# Minibinder design against a bacterial 5'-deoxynucleotidase

The starting design was an 85-residue minibinder that laid its first and fourth helices against a helical face of the target, a bacterial 5'-deoxynucleotidase.

Target: MEISELLPLLHTIEQLKNTTRHSWTSAGRHESVAEHSWRLALMTYFVRDEFPQANGERLLLLSLTHDLGEIFTGDIPAFVKTDTDRDQEQLRLETWLISLPESIRYPLRSLFDEMEKQETLEARIVKALDRIEALLQHNEADLSTWLSLEYELNLTYGQKEAACSSYLLRLREAVRQETLEKIKAGTRSQPNLKE

Starting design: GRRRRRRRQEAVIRILKEVEAGLEEYKKNPEKFAEYVEDILEEYGLAEDFREFVKENRDKVKKAGGHSLIAIPVIKIVRKALDEE

Folding the sequences together gives this model.
């Protein structure tokens, strides 16, 4: 990798720190896609012993790279993202990949294709944890940041993807119980609405 | 050579940007979007595989949201065009 090729790449991916998600930290800061990808990668490391047949390096690479395309689409919440938005993201990502040095173009394309196809164990694990990470972040955010539709969506989101593993199903269910307790606690803190 | 490879890269990037622009313009008309994409690909001699895709998926392409089925085959076509030289 020539330094003259590396620096533009690093400047481009810096934008993932500025690309926000429809989620907030426990301190009320708008979450970046970079932060989400970082925690997702750590989650794959923490649970690696539950998946001895999965390639740990591949889990980390898929996690860190899976949302790089969001540099080009901006913040589109999952519940309003259309098929047109997904196509636009794919086209912009392909345009960027074609502009990259050959030494990284095909390896990076391979990671994106693997995540898109959802055929490998690693891609399925990362997708499931990706959805669980999002639910965790919503649970950690103040309840006032939730939209009304998220009260139901956060109870069902990611359940299908977690079914690839009994461990991930149990993890997802534990996170769902935290969601229910958060909603219940929010109801108790507003007694005037009930009485 | 290198110059020919660079010209193909530029053509493919142009195709992808023009197809992307059509997503917004034809957002509510998937049949016109498919025609628009075919016209772009024909300009570069790449429309045959796309016509076959549209023919094989006719009912899906005509429905609302059917234009979402078009980006993937376009990406496959341009990848093939880059790799064949």
């Amino acid at each position: 990798m020539e330094i003259s090729e590396l620096l533009p790449l690093l400047h481009t991916i810096e934008q993932l720190k500025n690309t926000t998600r429809h989620s907030w930290t426990s301190a009320g800061r708008h979450e970046s896609v970079a932060e989400h990808s970082w925690r997702l990668a750590l989650m794959t490391y923490f649970v690696r012993d539950e998946f001895p047949q999965a390639n740990g390096e591949r889990l980390l690479l898929l996690s860190l790279t899976h949302d790089l395309g969001e540099i080009f689409t901006g913040d589109i919440p999952a519940f309003v993202k259309t098929d047109t938005d997904r196509d636009q993201e794919q086209l912009r990502l392909e345009t960027w990949l074609i502009s990259l040095p050959e030494s990284i173009r095909y390896p990076l394309r391979s990671l994106f294709d693997e995540m898109e196809k959802q055929e490998t164990l690693e891609a399925r694990i990362v997708k499931a944890l990706d959805r669980i990470e999002a639910l965790l972040q919503h649970n950690e955010a103040d309840l006032s940041t939730w939209l009304s539709l998220e009260y139901e969506l956060n109870l069902t989101y990611g359940q299908k993807e977690a079914a690839c593993s009994s461990y991930l199903l149990r993890l997802r269910e534990a996170v769902r119980q935290e969601t229910l307790e958060k909603i219940k606690a929010g109801t108790r803190s507003q007694p005037n609405l009930k009485e | 050579g290198r110059r020919r490879r660079r010209r193909r890269q530029e053509a493919v990037i142009r195709i992808l940007k023009e197809v992307e622009a059509g997503l917004e313009e034809y957002k509510k008309n998937p049949e016109k979007f498919a025609e628009y994409v075919e016209d772009i690909l024909e300009e570069y001699g790449l429309a045959e595989d796309f016509r076959e895709f549209v023919k094989e998926n006719r009912d899906k392409v005509k429905k609302a949201g059917g234009h979402s089925l078009i980006a993937i085959p376009v990406i496959k076509i341009v990848r093939k065009a880059l790799d064949e030289e």

From helix 1, Q9, I13, L16, V19, E20 and L23 ran along the target between I98 and D87, with E20 forming a salt bridge to target R92. From helix 4, A71 and I75 flanked target L91, while R79 paired with target E94 and D113. All structures and binding effects here were computed, and none has been tested experimentally.

## Round 1: S68D/A71E

S68D/A71E was predicted to diminish binding sharply, and no reliable pose emerged. Binder S68 had touched target D83 and D87, and A71 had rested against target D87 and L91. Two new carboxylates beside an acidic patch probably caused repulsion, though their effects were not separated.

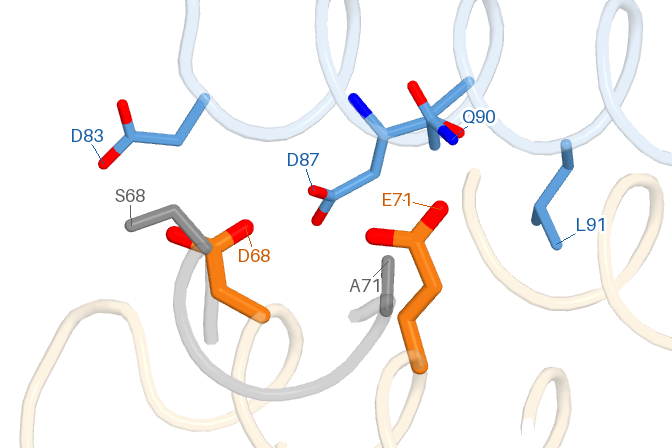
S68D/A71E near target D83, D87, Q90 and L91, with old side chains gray, new ones orange and target residues blue. The close-ups each come from a single predicted structure, whose polar contacts are dashed; the discussion ignores those that don't recur across predictions.

## Round 2: I13V/L23P/A71E

With I13V/L23P/A71E, predicted binding was far weaker, and the binder's placement was uncertain. I13 had covered target T95 and I98, and L23 had met target D87 and Q88. Proline could have disrupted helix 1, and A71E again brought acid toward target D87.

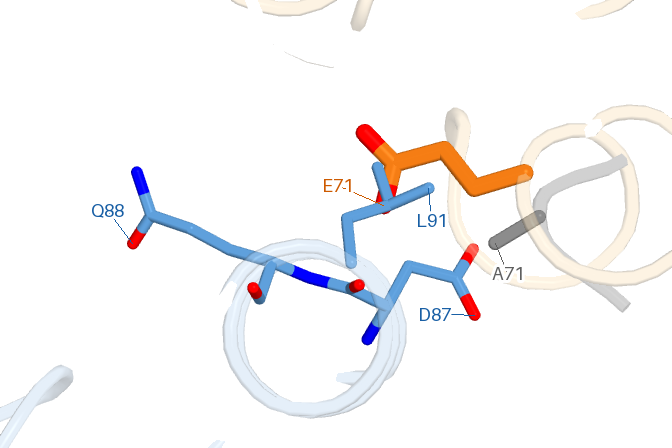
A71E, overlaid on the earlier pose, with target D87, Q88 and L91.

## Round 3: L23I/L69T

L23I/L69T left predicted binding about the same. Isoleucine kept the leucine's contacts with target D87 and Q88 and reached target T84, suggesting that either hydrophobic shape fitted. Binder position 69 had only grazed the target. The starting design remained the working design.

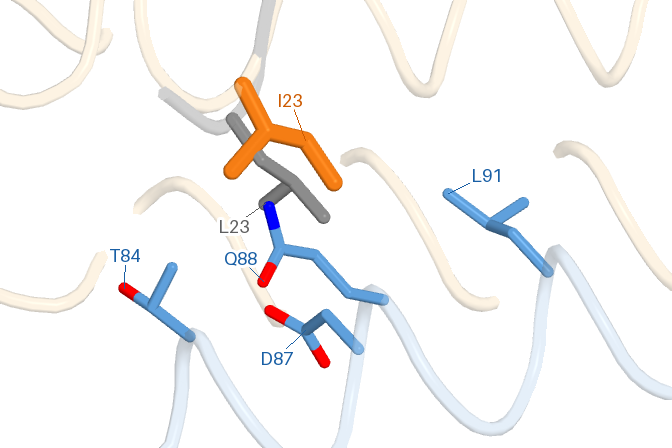
L23I with target T84, D87, Q88 and L91.

## Round 4: E20D/H67Y/I75H

Predicted binding was much weaker after E20D/H67Y/I75H, with no dependable pose. Binder E20 had paired with target R92, H67 had brushed target D87, and I75 had lain across target Q90, L91 and E94. A polar ring may have suited that last site poorly, but no change was isolated.

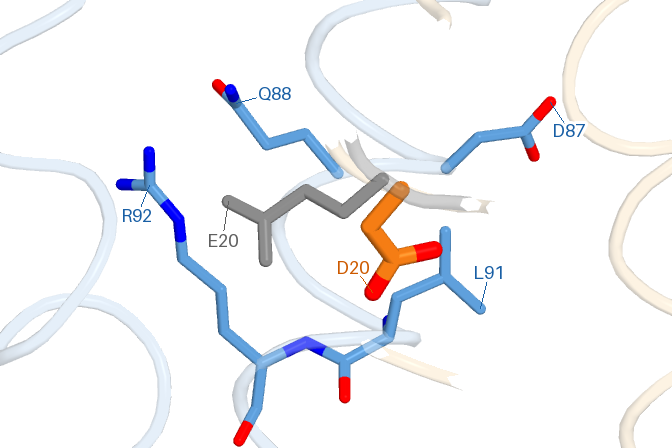
E20D, overlaid on the earlier pose, with target D87, Q88, L91 and R92.

## Round 5: Q9E/V12G

Q9E/V12G was predicted to boost binding and became the working design. Binder Q9 had hydrogen-bonded to the backbone of target I98. Glutamate gave up that bond but still leaned on I98 and formed a salt bridge with target R105, a plausible source of the gain. Position 12 stayed marginal, while binder K17 gained contact with target T95 and S68 lost its backbone hydrogen bond to target D87.

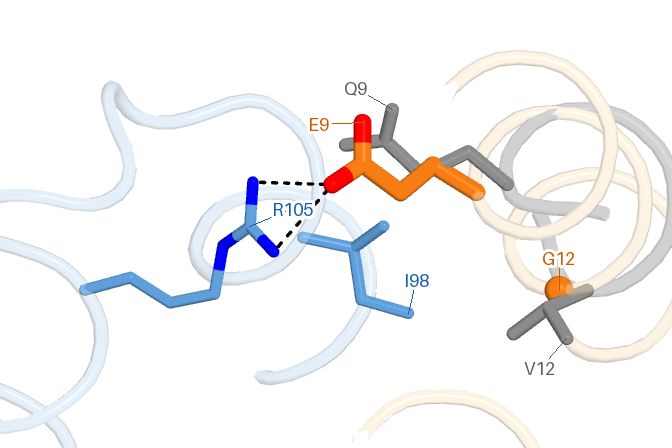
Q9E/V12G with target I98 and R105.

## Round 6: G1S/E20D

Predicted binding grew stronger with G1S/E20D, and both changes were carried forward. The shorter D20 retained a salt bridge with target R92 and a hydrogen bond with target Q88, while binder position 1 made no lasting contact. The contacts did not explain the gain, but aspartate was evidently acceptable here despite round 4.

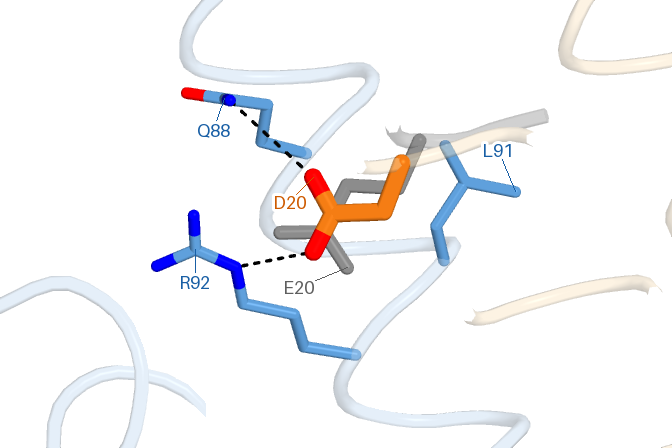
E20D with target Q88, L91 and R92.

## Round 7: E24D/R79F

E24D/R79F was predicted to diminish binding greatly. Binder D24 gained a hydrogen bond to target Q88, and F79 lay against target E94, I98 and R109. However, phenylalanine could not reproduce the arginine's salt bridges to target E94 and D113, whose loss probably outweighed the new contacts.

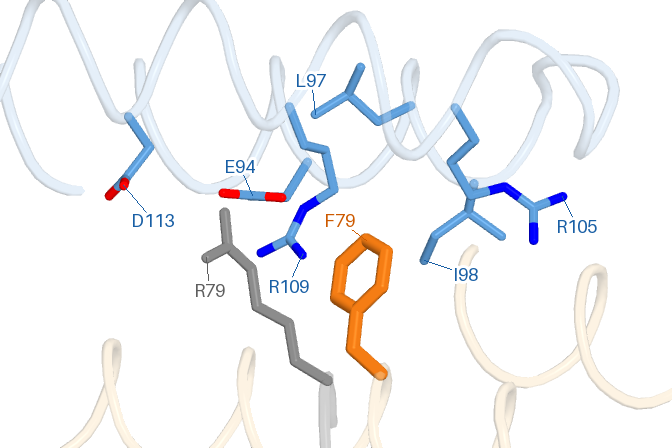
R79F with target E94, I98, R109 and D113.

## Round 8: K17N/S68K

K17N/S68K gave weaker predicted binding. Binder K68 formed a salt bridge with target D83, which serine had only skimmed, but N17 largely lost the lysine's contact with target T95. That loss, or the extra bulk at position 68, may have offset the favorable charge pair.

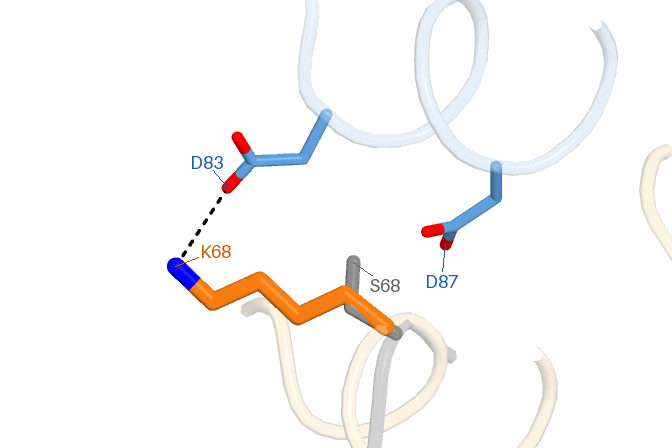
S68K with target D83 and D87.

## Round 9: R5Y/I75V

Predicted binding was far weaker with R5Y/I75V. Binder Y5 hydrogen-bonded to target R105 but gave up the arginine's salt bridge with target E102. The shorter V75 still touched target E94 but no longer reached Q90 or L91. Either lost charge pairing or thinner central packing could have been responsible.

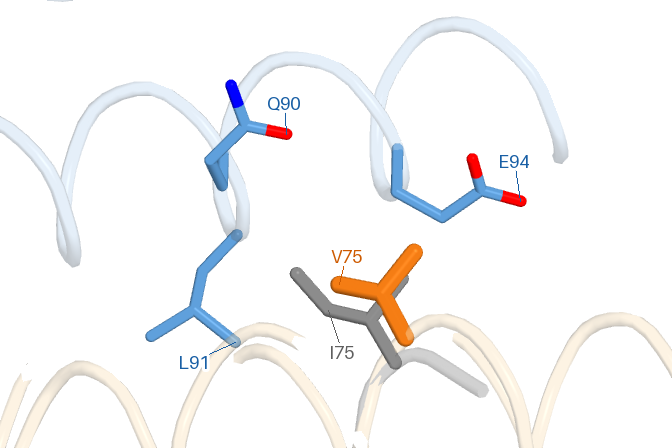
I75V with target Q90, L91 and E94.

## Round 10: D20N/S68N

D20N/S68N was predicted to diminish binding substantially. Neutral N20 lost the salt bridge to target R92 and the hydrogen bond to target Q88. Binder N68 added hydrogen bonds to target T84, which apparently did not compensate. Position 20 seemed to need its charge, although N68 may have carried its own cost.

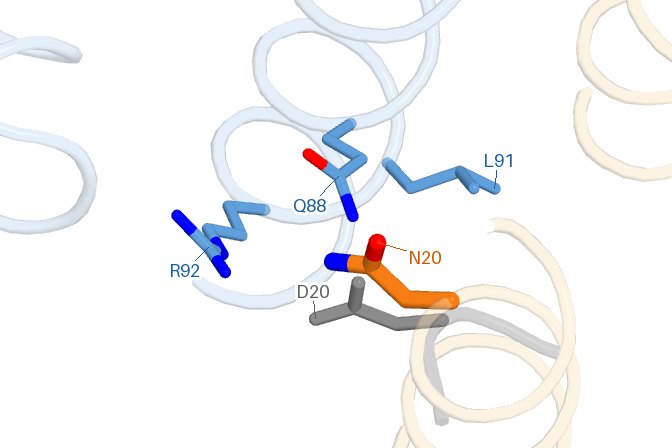
D20N with target Q88, L91 and R92.

## Round 11: E9F/D83Y

After E9F/D83Y, predicted binding was weaker. Binder E9 and D83 had formed salt bridges with target R105 and R109, respectively. The aromatic replacements lay against those arginines without balancing their charge, and binder R79 lost its bridge to target D113. This basic patch appeared to prefer acidic partners.

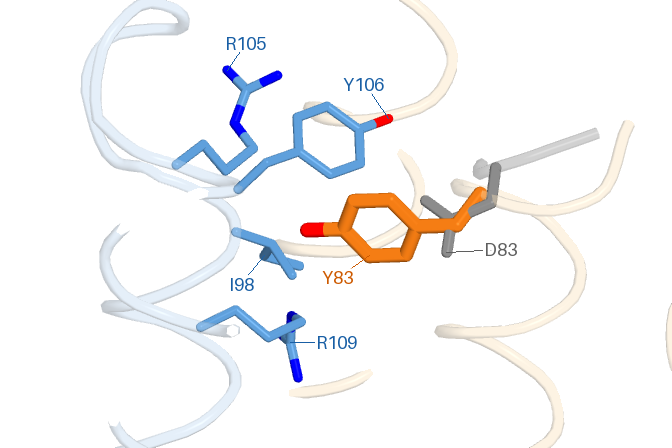
D83Y with target I98, R105, Y106 and R109.

## Round 12: I72D/R79Y

I72D/R79Y produced much weaker predicted binding and no trustworthy pose. As in round 7, a ring replaced the arginine that paired with target E94 and D113. Binder I72 had only grazed target Q90, but an aspartate there could also have destabilized helix 4.

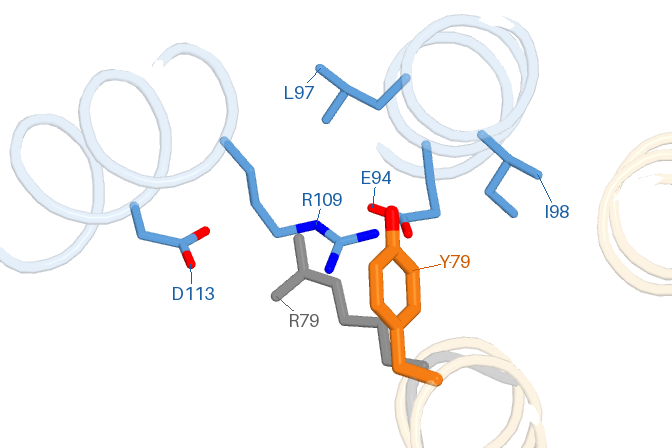
R79Y, overlaid on the earlier pose, with target E94, I98, R109 and D113.

## Round 13: A71T/E85D

Predicted binding was essentially unchanged by A71T/E85D, and the working design stayed as it was. Threonine met target D87 and L91 just as alanine had, suggesting room for a small neutral side chain. Neither acid at binder position 85 engaged the target consistently.

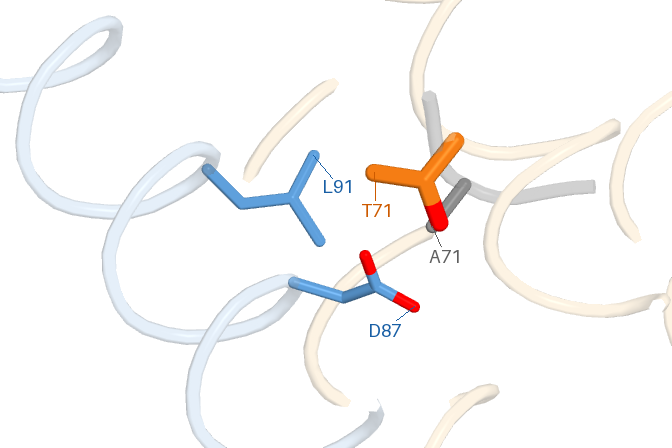
A71T with target D87 and L91.

## Round 14: L16I/S68N

L16I/S68N was predicted to diminish binding severely, leaving the pose unresolved. Binder L16 had rested on target E94, and branching closer to the backbone may have spoiled that fit. S68N had also featured in the decline of round 10, so either change was suspect.

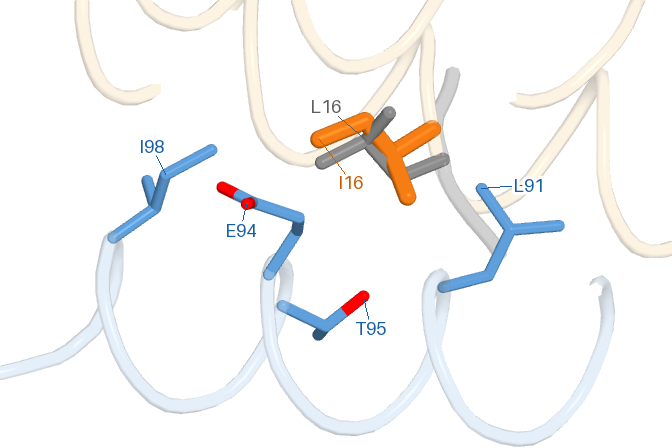
L16I with target L91, E94, T95 and I98.

## Round 15: R5W/I13R/A71Y

For R5W/I13R/A71Y, predicted binding was far weaker, and no convincing complex formed. The changes removed the charge that paired with target E102, placed a charge where isoleucine had covered target T95 and I98, and put a large ring in alanine's place by target D87 and L91. Any of these could have contributed.

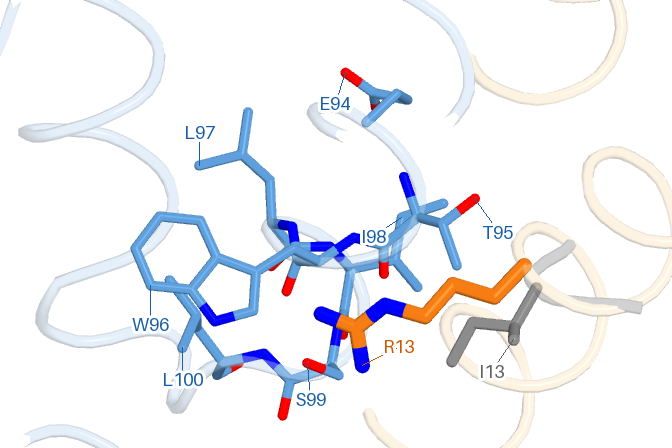
I13R, overlaid on the earlier pose, with target E94, T95, I98 and S99.

## Round 16: A21V/I72V/E85N

A21V/I72V/E85N was predicted to boost binding and was adopted. Binder V21 made no persistent target contact, V72 grazed target Q90 as isoleucine had, and N85 just brushed target R109. Binder D83 also lost its hydrogen bond to target Y106. These contacts offered no clear reason for the gain.

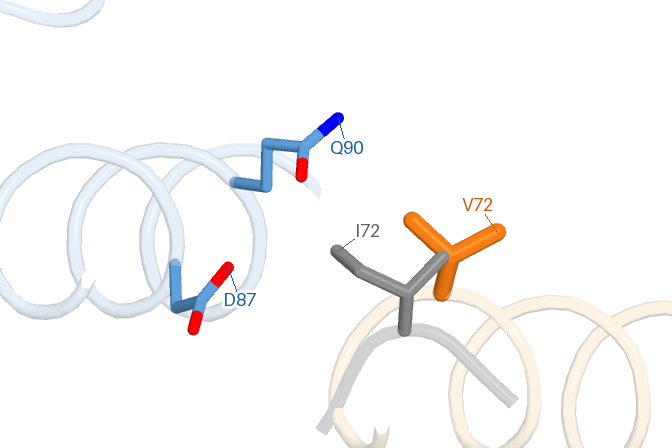
I72V with target D87 and Q90.

## The final design

The round 16 design was the best overall, combining G1S/Q9E/V12G/E20D/A21V/I72V/E85N. Its interface was modeled with confidence, and its predicted binding was far stronger than that of the starting design.

Final design: SRRRRRRREEAGIRILKEVDVGLEEYKKNPEKFAEYVEDILEEYGLAEDFREFVKENRDKVKKAGGHSLIAVPVIKIVRKALDEN

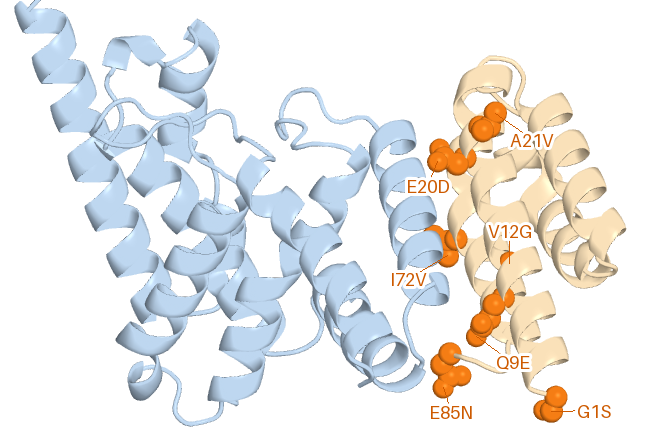
The final complex, with the target pale blue, the binder pale orange and side chains that differ from the start as orange spheres.

## What this target wants

Because changes came in groups, preferences at single positions are inferences. The predictions favored a hydrophobic center, with binder V19, A71 and I75 around target L91, I13 and L82 on target I98, and L16 against target E94. Isoleucine appeared to fit best at binder position 75 and a small neutral residue at 71, while 23 accepted leucine or isoleucine.

Around that center, the predictions favored complementary charges: an acid at binder position 20 for target R92, glutamate at 9 for target R105, arginine at 79 for target E94 and D113, and arginine at 5 for target E102. In the final model, binder E84 also paired with target R105 and R109.

The predictions disfavored replacing charged partners with aromatic or neutral residues, putting acids beside target D83 and D87, enlarging binder S68, and introducing proline into helix 1. New contacts generally did not make up for a lost salt bridge.